# Reading a minibinder's interface with hemerythrin

The surface this binder covers is almost entirely helical, with leucines and alanines lying among acidic and basic side chains. It belongs to a hemerythrin from Burkholderiales, and the 67-residue minibinder meets it mainly through its own second and third helices.

Target sequence: MDNIYEALRESHDLQRKLCRQLVRIKPEDPRAQEIYRELRIELAAHAAAEERFLYAPILLDDLGLKPSRHALSEHHEIDECVEALGEARDNPKAWPELAKKLSHEVHHHLKEEETKFFQLSGKILSELQKSSLAGKYRRDLKRMRGVVA

Starting binder: MPEELEELRYLLERYRQSARVDDEDVREAARAYQAAWDELADDERGRRELRREFLELIDFFAERLER

Predicted structure:
Amino acid sequence: MDNIYEALRESHDLQRKLCRQLVRIKPEDPRAQEIYRELRIELAAHAAAEERFLYAPILLDDLGLKPSRHALSEHHEIDECVEALGEARDNPKAWPELAKKLSHEVHHHLKEEETKFFQLSGKILSELQKSSLAGKYRRDLKRMRGVVA
Amino acid sequence: MPEELEELRYLLERYRQSARVDDEDVREAARAYQAAWDELADDERGRRELRREFLELIDFFAERLER
Repeated sequence: MDNIYEALRESHDLQRKLCRQLVRIKPEDPRAQEIYRELRIELAAHAAAEERFLYAPILLDDLGLKPSRHALSEHHEIDECVEALGEARDNPKAWPELAKKLSHEVHHHLKEEETKFFQLSGKILSELQKSSLAGKYRRDLKRMRGVVA
Repeated sequence: MPEELEELRYLLERYRQSARVDDEDVREAARAYQAAWDELADDERGRRELRREFLELIDFFAERLER
């Protein structure tokens, strides 16, 4: 049976892969901008679907306020890192450090989410919710990839 | 400015004037966030601004509810 955590991990794994590629590639390689674009799209689409179909339901529970606030704050920080890296497009001296910073923020967020937030949400969400939210998240992720591209 | 963001800003102003906030206020805000999100789904810039405004409201709730 599909569940929200399996669906989220699929996007998380792609984000990690793109982050590794982004940090490894030389800024002057024309593929660097293609990798950045793919990562930007996946980060934005994932955050949108996750906020809608995981964080918002968790906020409705008395115990979900602070964990959801923290997770949203980390999404905001990642957005800022994505923006800063995009602004460094023509600055190969700044690009590597900004790419490493973005990768660090993504890895930190995903690790904390998979080890702490998923555990908390598992205490809040029913088994039916875990299943139904997976479908909603997957559909919205696919739609949002098109929206943000 | 999207009408949905104005709704959240109105809620923030109302809660700032309140001596107390309870769990129903959080549920009201979460529902407003979801509704605004649904109306801004194709507006990435509006969605990011919605998140920023919502974070301010959540910070306010967290302090008042001591959670």

All structures and outcomes here are computed, with each verdict drawn from a predicted interface and none from an experiment. Each candidate carries one mutation and is compared with the baseline, the best design so far.

## The target's acidic sites and leucine patch

Q: What happens with tyrosine in place of Arg51, in the binder's third helix?

A: Predicted binding is weaker. Arginine forms salt bridges with the target's Glu51 and Asp79 and rests against its His75. With tyrosine, no reliable pose emerges, probably because a neutral ring cannot replace those charge pairs.

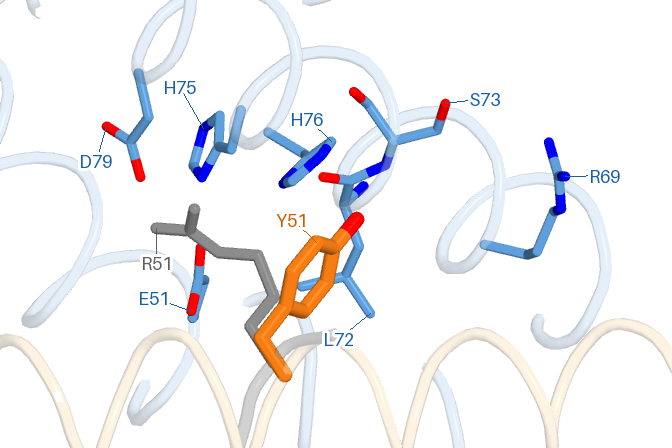
Tyrosine in place of Arg51, overlaid on the earlier pose near target Glu51, His75 and Asp79, with the old side chain gray, the new orange and target residues blue. Here and below, any dashes link polar atoms that lie close in one sampled model; the discussion ignores those that don't recur across predictions.

Q: What about glutamine in place of Asp23, in the binder's second helix?

A: Predicted binding is stronger. Aspartate sits close to the target's Asp62, negative beside negative, whereas neutral glutamine packs against it. Relief of that repulsion is the likely reason, and the binder also gains contacts with target Arg69, Leu72 and Arg143. Gln23 joins the baseline.

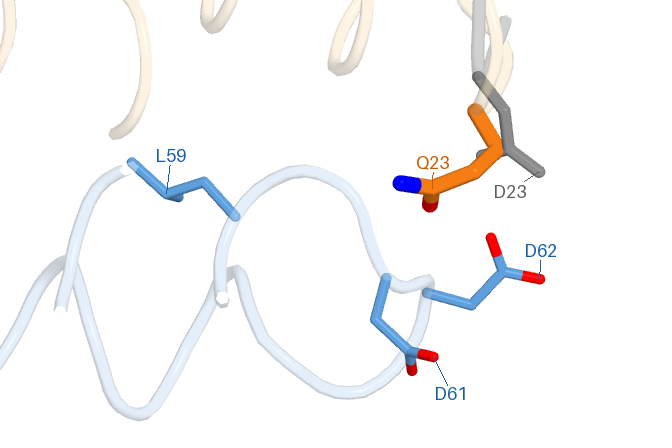
Glutamine in place of Asp23, near target Leu59, Asp61 and Asp62.

Q: How does aspartate fare in place of the binder's Leu65, late in the third helix?

A: Binding is predicted to be much weaker. This leucine only grazes the target's own Leu65, yet the candidate has no dependable pose. So light a contact hardly explains that; perhaps the charge disturbs the binder's own packing.

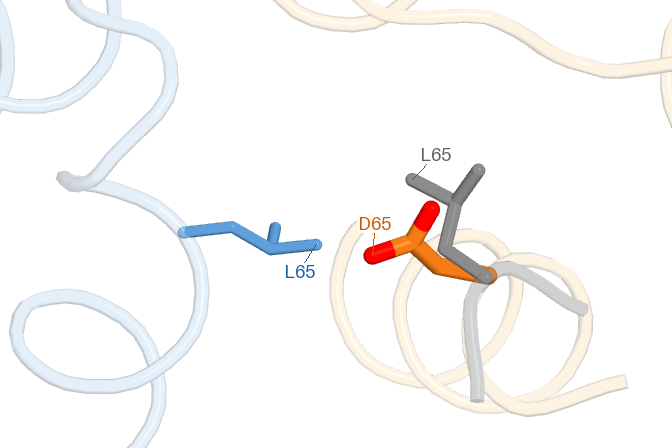
Aspartate in place of binder Leu65, near target Leu65.

Q: And isoleucine in place of Val26, in the binder's second helix?

A: The model predicts weaker binding. Both side chains lie against target Leu65, but binder Arg51 loses touch with target Leu72, and binder Ala62 with target Arg69. The extra methyl group may nudge the helices out of position.

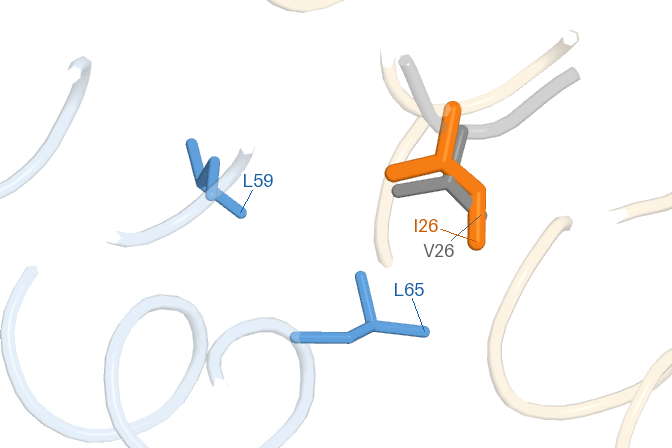
Isoleucine in place of Val26, near target Leu59 and Leu65.

Q: What follows from glutamine in place of the binder's neighbouring Arg27?

A: Predicted binding weakens. Arginine packs against target Leu60, hydrogen-bonds to its backbone and pairs with target Asp62. Glutamine keeps only the packing, suggesting that reach and positive charge matter here. Farther away, binder Asp42 loses its salt bridge to target Arg143.

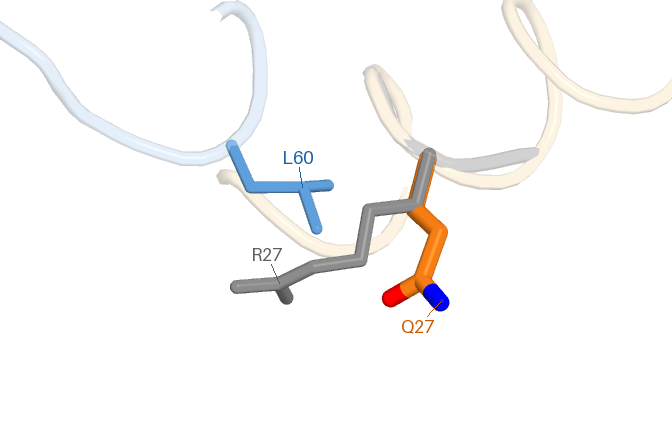
Glutamine in place of Arg27, near target Leu60, with the old binder overlaid on the new pose.

## Along the binder's helices and tail

Q: What does tryptophan do in place of Gln34, in the binder's second helix?

A: Predicted binding is about the same. Glutamine touches target Ala56; tryptophan also reaches target Glu51 and makes a backbone hydrogen bond with Arg52. However, contacts with target Asp62 and Leu65 disappear, so gains and losses may cancel. Gln34 stays.

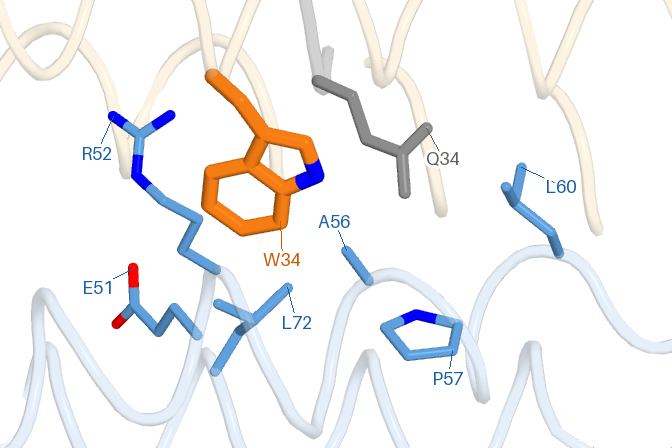
Tryptophan in place of Gln34, near target Glu51, Arg52 and Ala56.

Q: What about aspartate in place of Arg67, at the binder's tail?

A: Little changes in predicted binding. Arginine lies near the similarly charged target Lys66, but aspartate finds no lasting partner. The tail may be too mobile for its charge to count, and Arg67 remains.

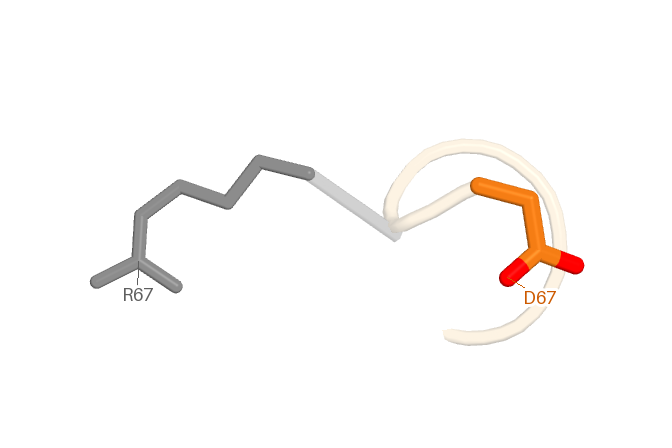
Aspartate in place of Arg67, with the old binder overlaid on the new pose and no target residue close enough to draw.

Q: How does histidine compare in place of the binder's Gln23?

A: The two are roughly level in predicted binding. Each packs against target Asp62 without bringing a negative charge, which seems to be the main requirement. The baseline keeps glutamine.

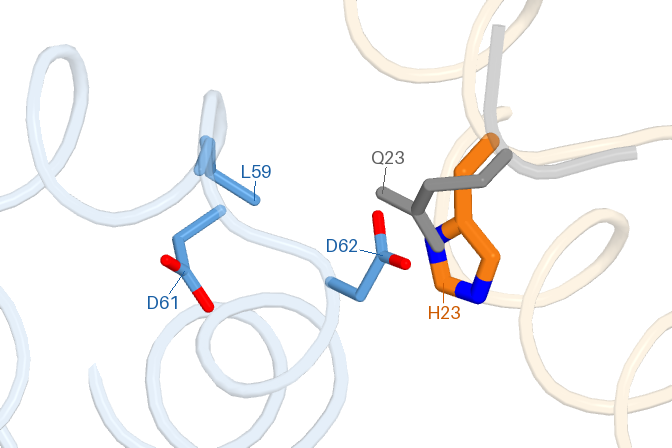
Histidine in place of Gln23, near target Leu59, Asp61 and Asp62.

Q: What happens with leucine in place of the binder's Arg51?

A: Predicted binding is far weaker. In this baseline, arginine packs among target Glu51, Leu72, His75 and His76 while bridging Glu51 and Asp79. Leucine yields no trustworthy pose, presumably because it offers hydrocarbon but nothing for the acids.

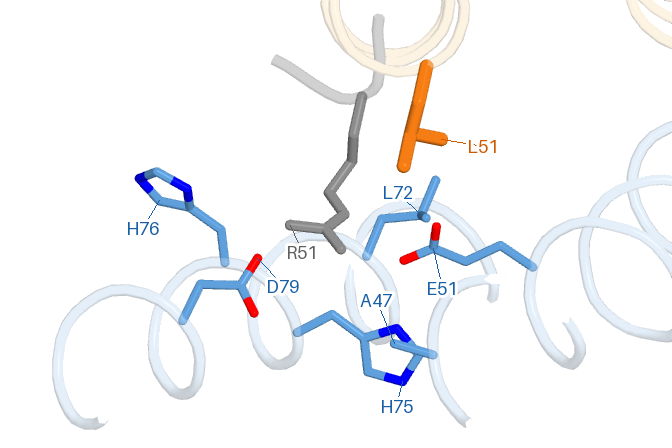
Leucine in place of Arg51, near target Glu51, Leu72, His75 and Asp79.

Q: And tryptophan in place of Ala62, in the binder's third helix?

A: Weaker binding is predicted. Alanine sits against target Arg69, while tryptophan meets target Lys66 instead, and binder Arg27 loses its packing against target Leu60. The ring may be too bulky for this close approach.

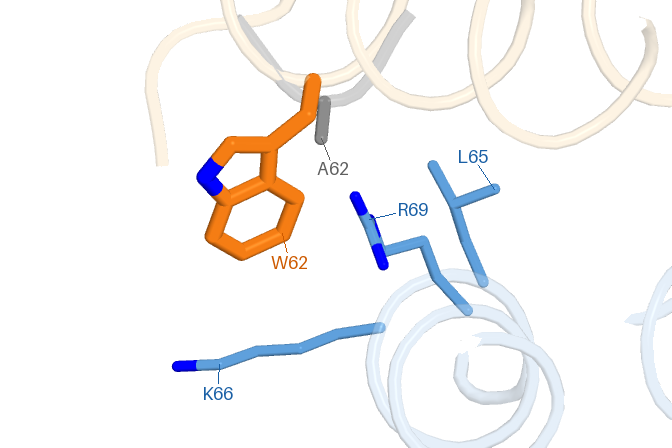
Tryptophan in place of Ala62, near target Leu65, Lys66 and Arg69.

Q: What comes of phenylalanine in place of Glu44, early in the binder's third helix?

A: Predicted binding becomes much weaker. Glutamate lies against target Val148, seemingly a reasonable neighbour for an aromatic ring, yet no convincing pose is found. The contacts leave this unexplained.

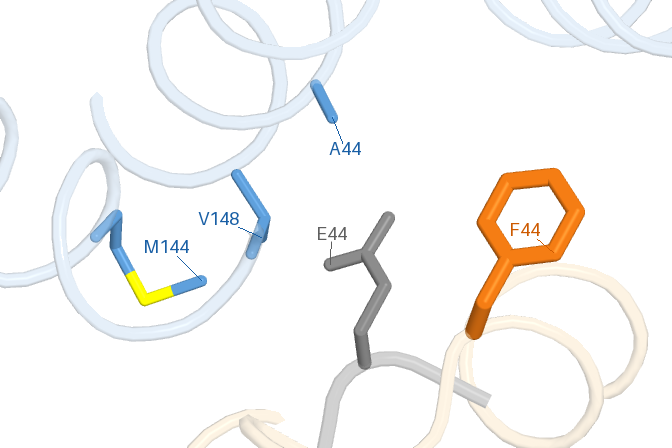
Phenylalanine in place of Glu44, near target Ala44, Met144 and Val148.

Q: What about phenylalanine in place of Asp25, in the binder's second helix?

A: This candidate is weaker in predicted binding. Neither side chain contacts the target consistently, so any cause is probably indirect, perhaps within the binder itself.

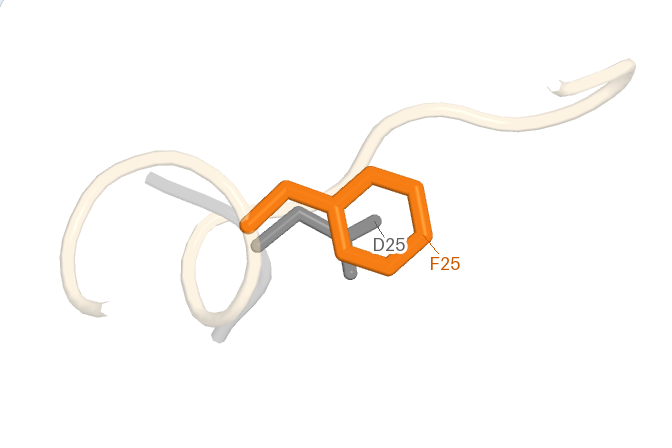
Phenylalanine in place of Asp25, with no target residue close enough to draw.

## Around the target's Glu51

Q: How does serine fare in place of Arg47, in the binder's third helix?

A: Predicted binding is much stronger. Arginine packs against target Ala48 and forms a salt bridge with target Glu51, whereas serine merely brushes target Met144 and Val147.

Elsewhere, binder Tyr33 now packs against target Glu51, binder Asp42 meets target Val147, and binder Gln23 hydrogen-bonds to the backbone of target Leu59, though contacts with target His75, Leu72 and Arg143 are lost. A small side chain may let the binder settle better, at little cost because its Arg51 already pairs with Glu51. Ser47 is carried forward.

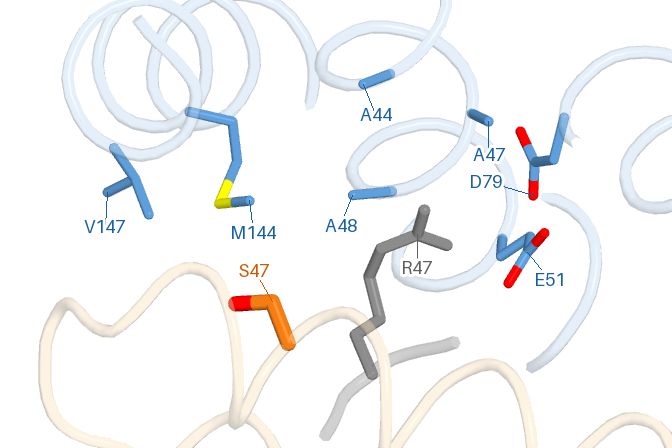
Serine in place of Arg47, near target Ala48, Glu51, Met144 and Val147.

Q: What does phenylalanine do in place of Tyr33, in the binder's second helix?

A: It gives weaker predicted binding. Tyrosine both packs against and hydrogen-bonds to target Glu51, while phenylalanine holds no steady contact. Binder Ala30 and Phe54 pick up some packing, but apparently not enough to offset the missing hydroxyl.

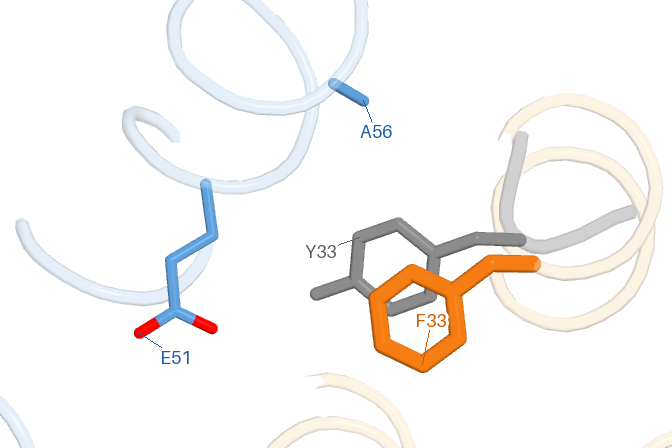
Phenylalanine in place of Tyr33, near target Glu51 and Ala56.

## The rim and the centre

Q: What happens with leucine in place of Glu66, at the end of the binder's third helix?

A: Binding is predicted to be stronger. Glutamate scarcely reaches target Lys66, but leucine packs against both that lysine and target Leu65. This plausibly extends the hydrophobic patch, outweighing a lost contact between binder Glu44 and target Val147. Leu66 enters the baseline.

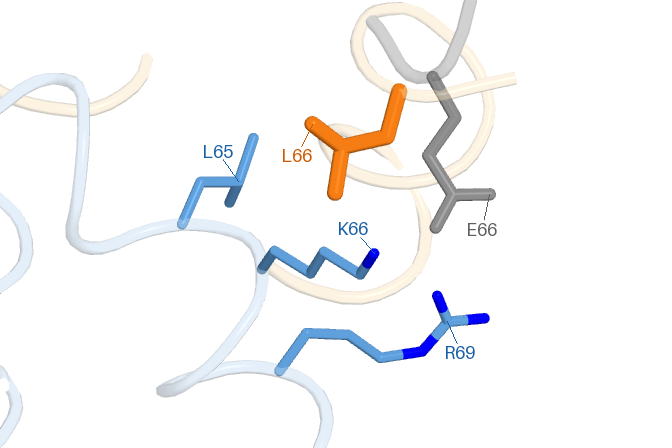
Leucine in place of Glu66, near target Leu65, Lys66 and Arg69.

Q: And glutamate in place of Asp38, in the binder's second helix?

A: The prediction is for weaker binding. Either acid pairs with target Arg52, but with the longer one, binder Asp42 loses both target Arg143 and Val147. Despite new polar contacts with target Arg52 and Arg69, the extra length may displace the loop carrying Asp42.

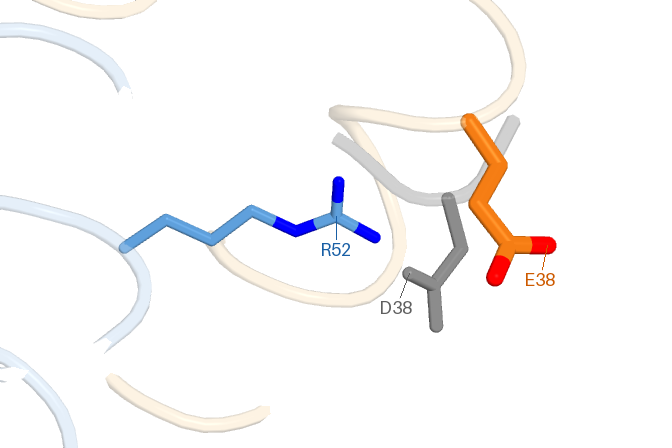
Glutamate in place of Asp38, near target Arg52.

Q: What follows from aspartate in place of the binder's Gln23, restoring the starting residue?

A: Predicted binding is far weaker. Glutamine now hydrogen-bonds to the backbone of target Leu59 and packs against target Asp62; with aspartate, the pose becomes uncertain. Aspartate lacks that amide donor and probably brings back the repulsion.

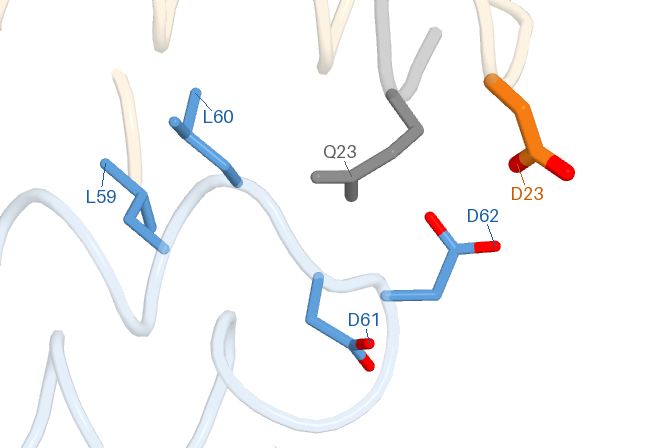
Aspartate in place of Gln23, near target Leu59, Leu60 and Asp62.

Q: How does isoleucine fare in place of the binder's Arg51?

A: Much weaker binding is predicted. The salt bridges to target Glu51 and Asp79 vanish and the pose shifts, with isoleucine packing against target Glu51, Tyr55, Ala56, Leu59 and Leu72. Binder Gln23 and Arg27 lose their hydrogen bonds to the target backbone. As with tyrosine and leucine, the missing positive charge is the likely cause.

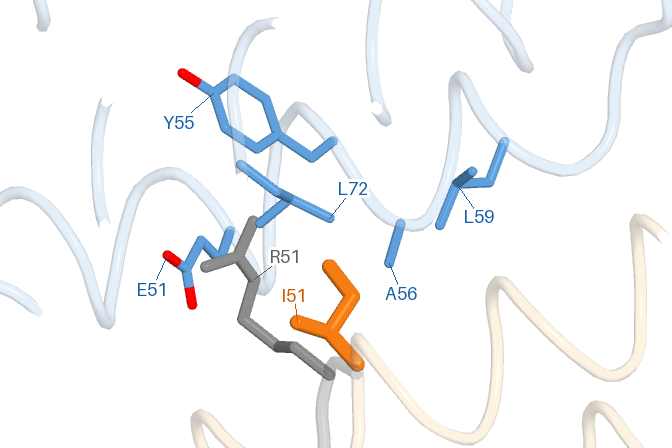
Isoleucine in place of Arg51, near target Glu51, Tyr55, Leu59 and Leu72, with the old binder overlaid on the new pose.

## What this surface asks of a binder

The best design carries glutamine in place of Asp23, serine in place of Arg47 and leucine in place of Glu66. Its interface is modelled with confidence, and its predicted binding is much stronger than the starting binder's.

Final binder: MPEELEELRYLLERYRQSARVDQEDVREAARAYQAAWDELADDERGSRELRREFLELIDFFAERLLR

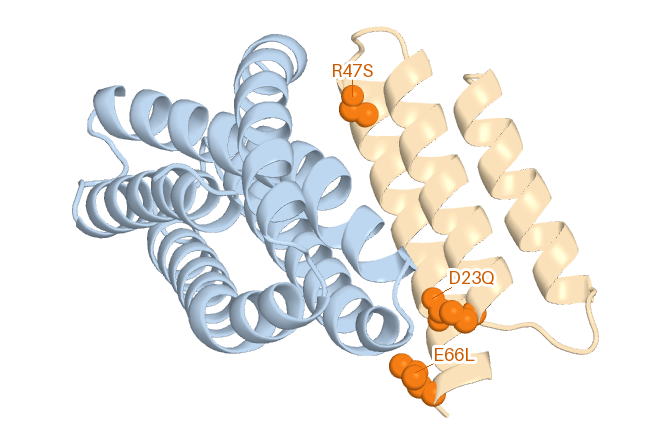
The final complex, with the target pale blue, the binder pale orange and side chains that differ from the start as orange spheres.

The predictions favor a binder with Arg51 bridging the target's Glu51 and Asp79, Tyr33 lending a hydroxyl to that same glutamate, and a small residue at position 47. Near target Asp62, they favor an uncharged polar side chain at binder position 23 and arginine at 27.

Hydrophobic binder residues cover the target's Leu59, Leu65 and Leu72: Val26, Leu65 and Leu66, along with the untested Phe54, Leu55, Ile58 and Phe61. At the edges, binder Asp38, Asp42 and Asp59 pair with target Arg52, Arg143 and Arg69 respectively, with the shorter acid preferred at 38.

On the binder, the predictions argue against aspartate at 23 or 65, a hydrophobic replacement for Arg51, extra bulk at 26 or 62, and phenylalanine at 25, 33 or 44.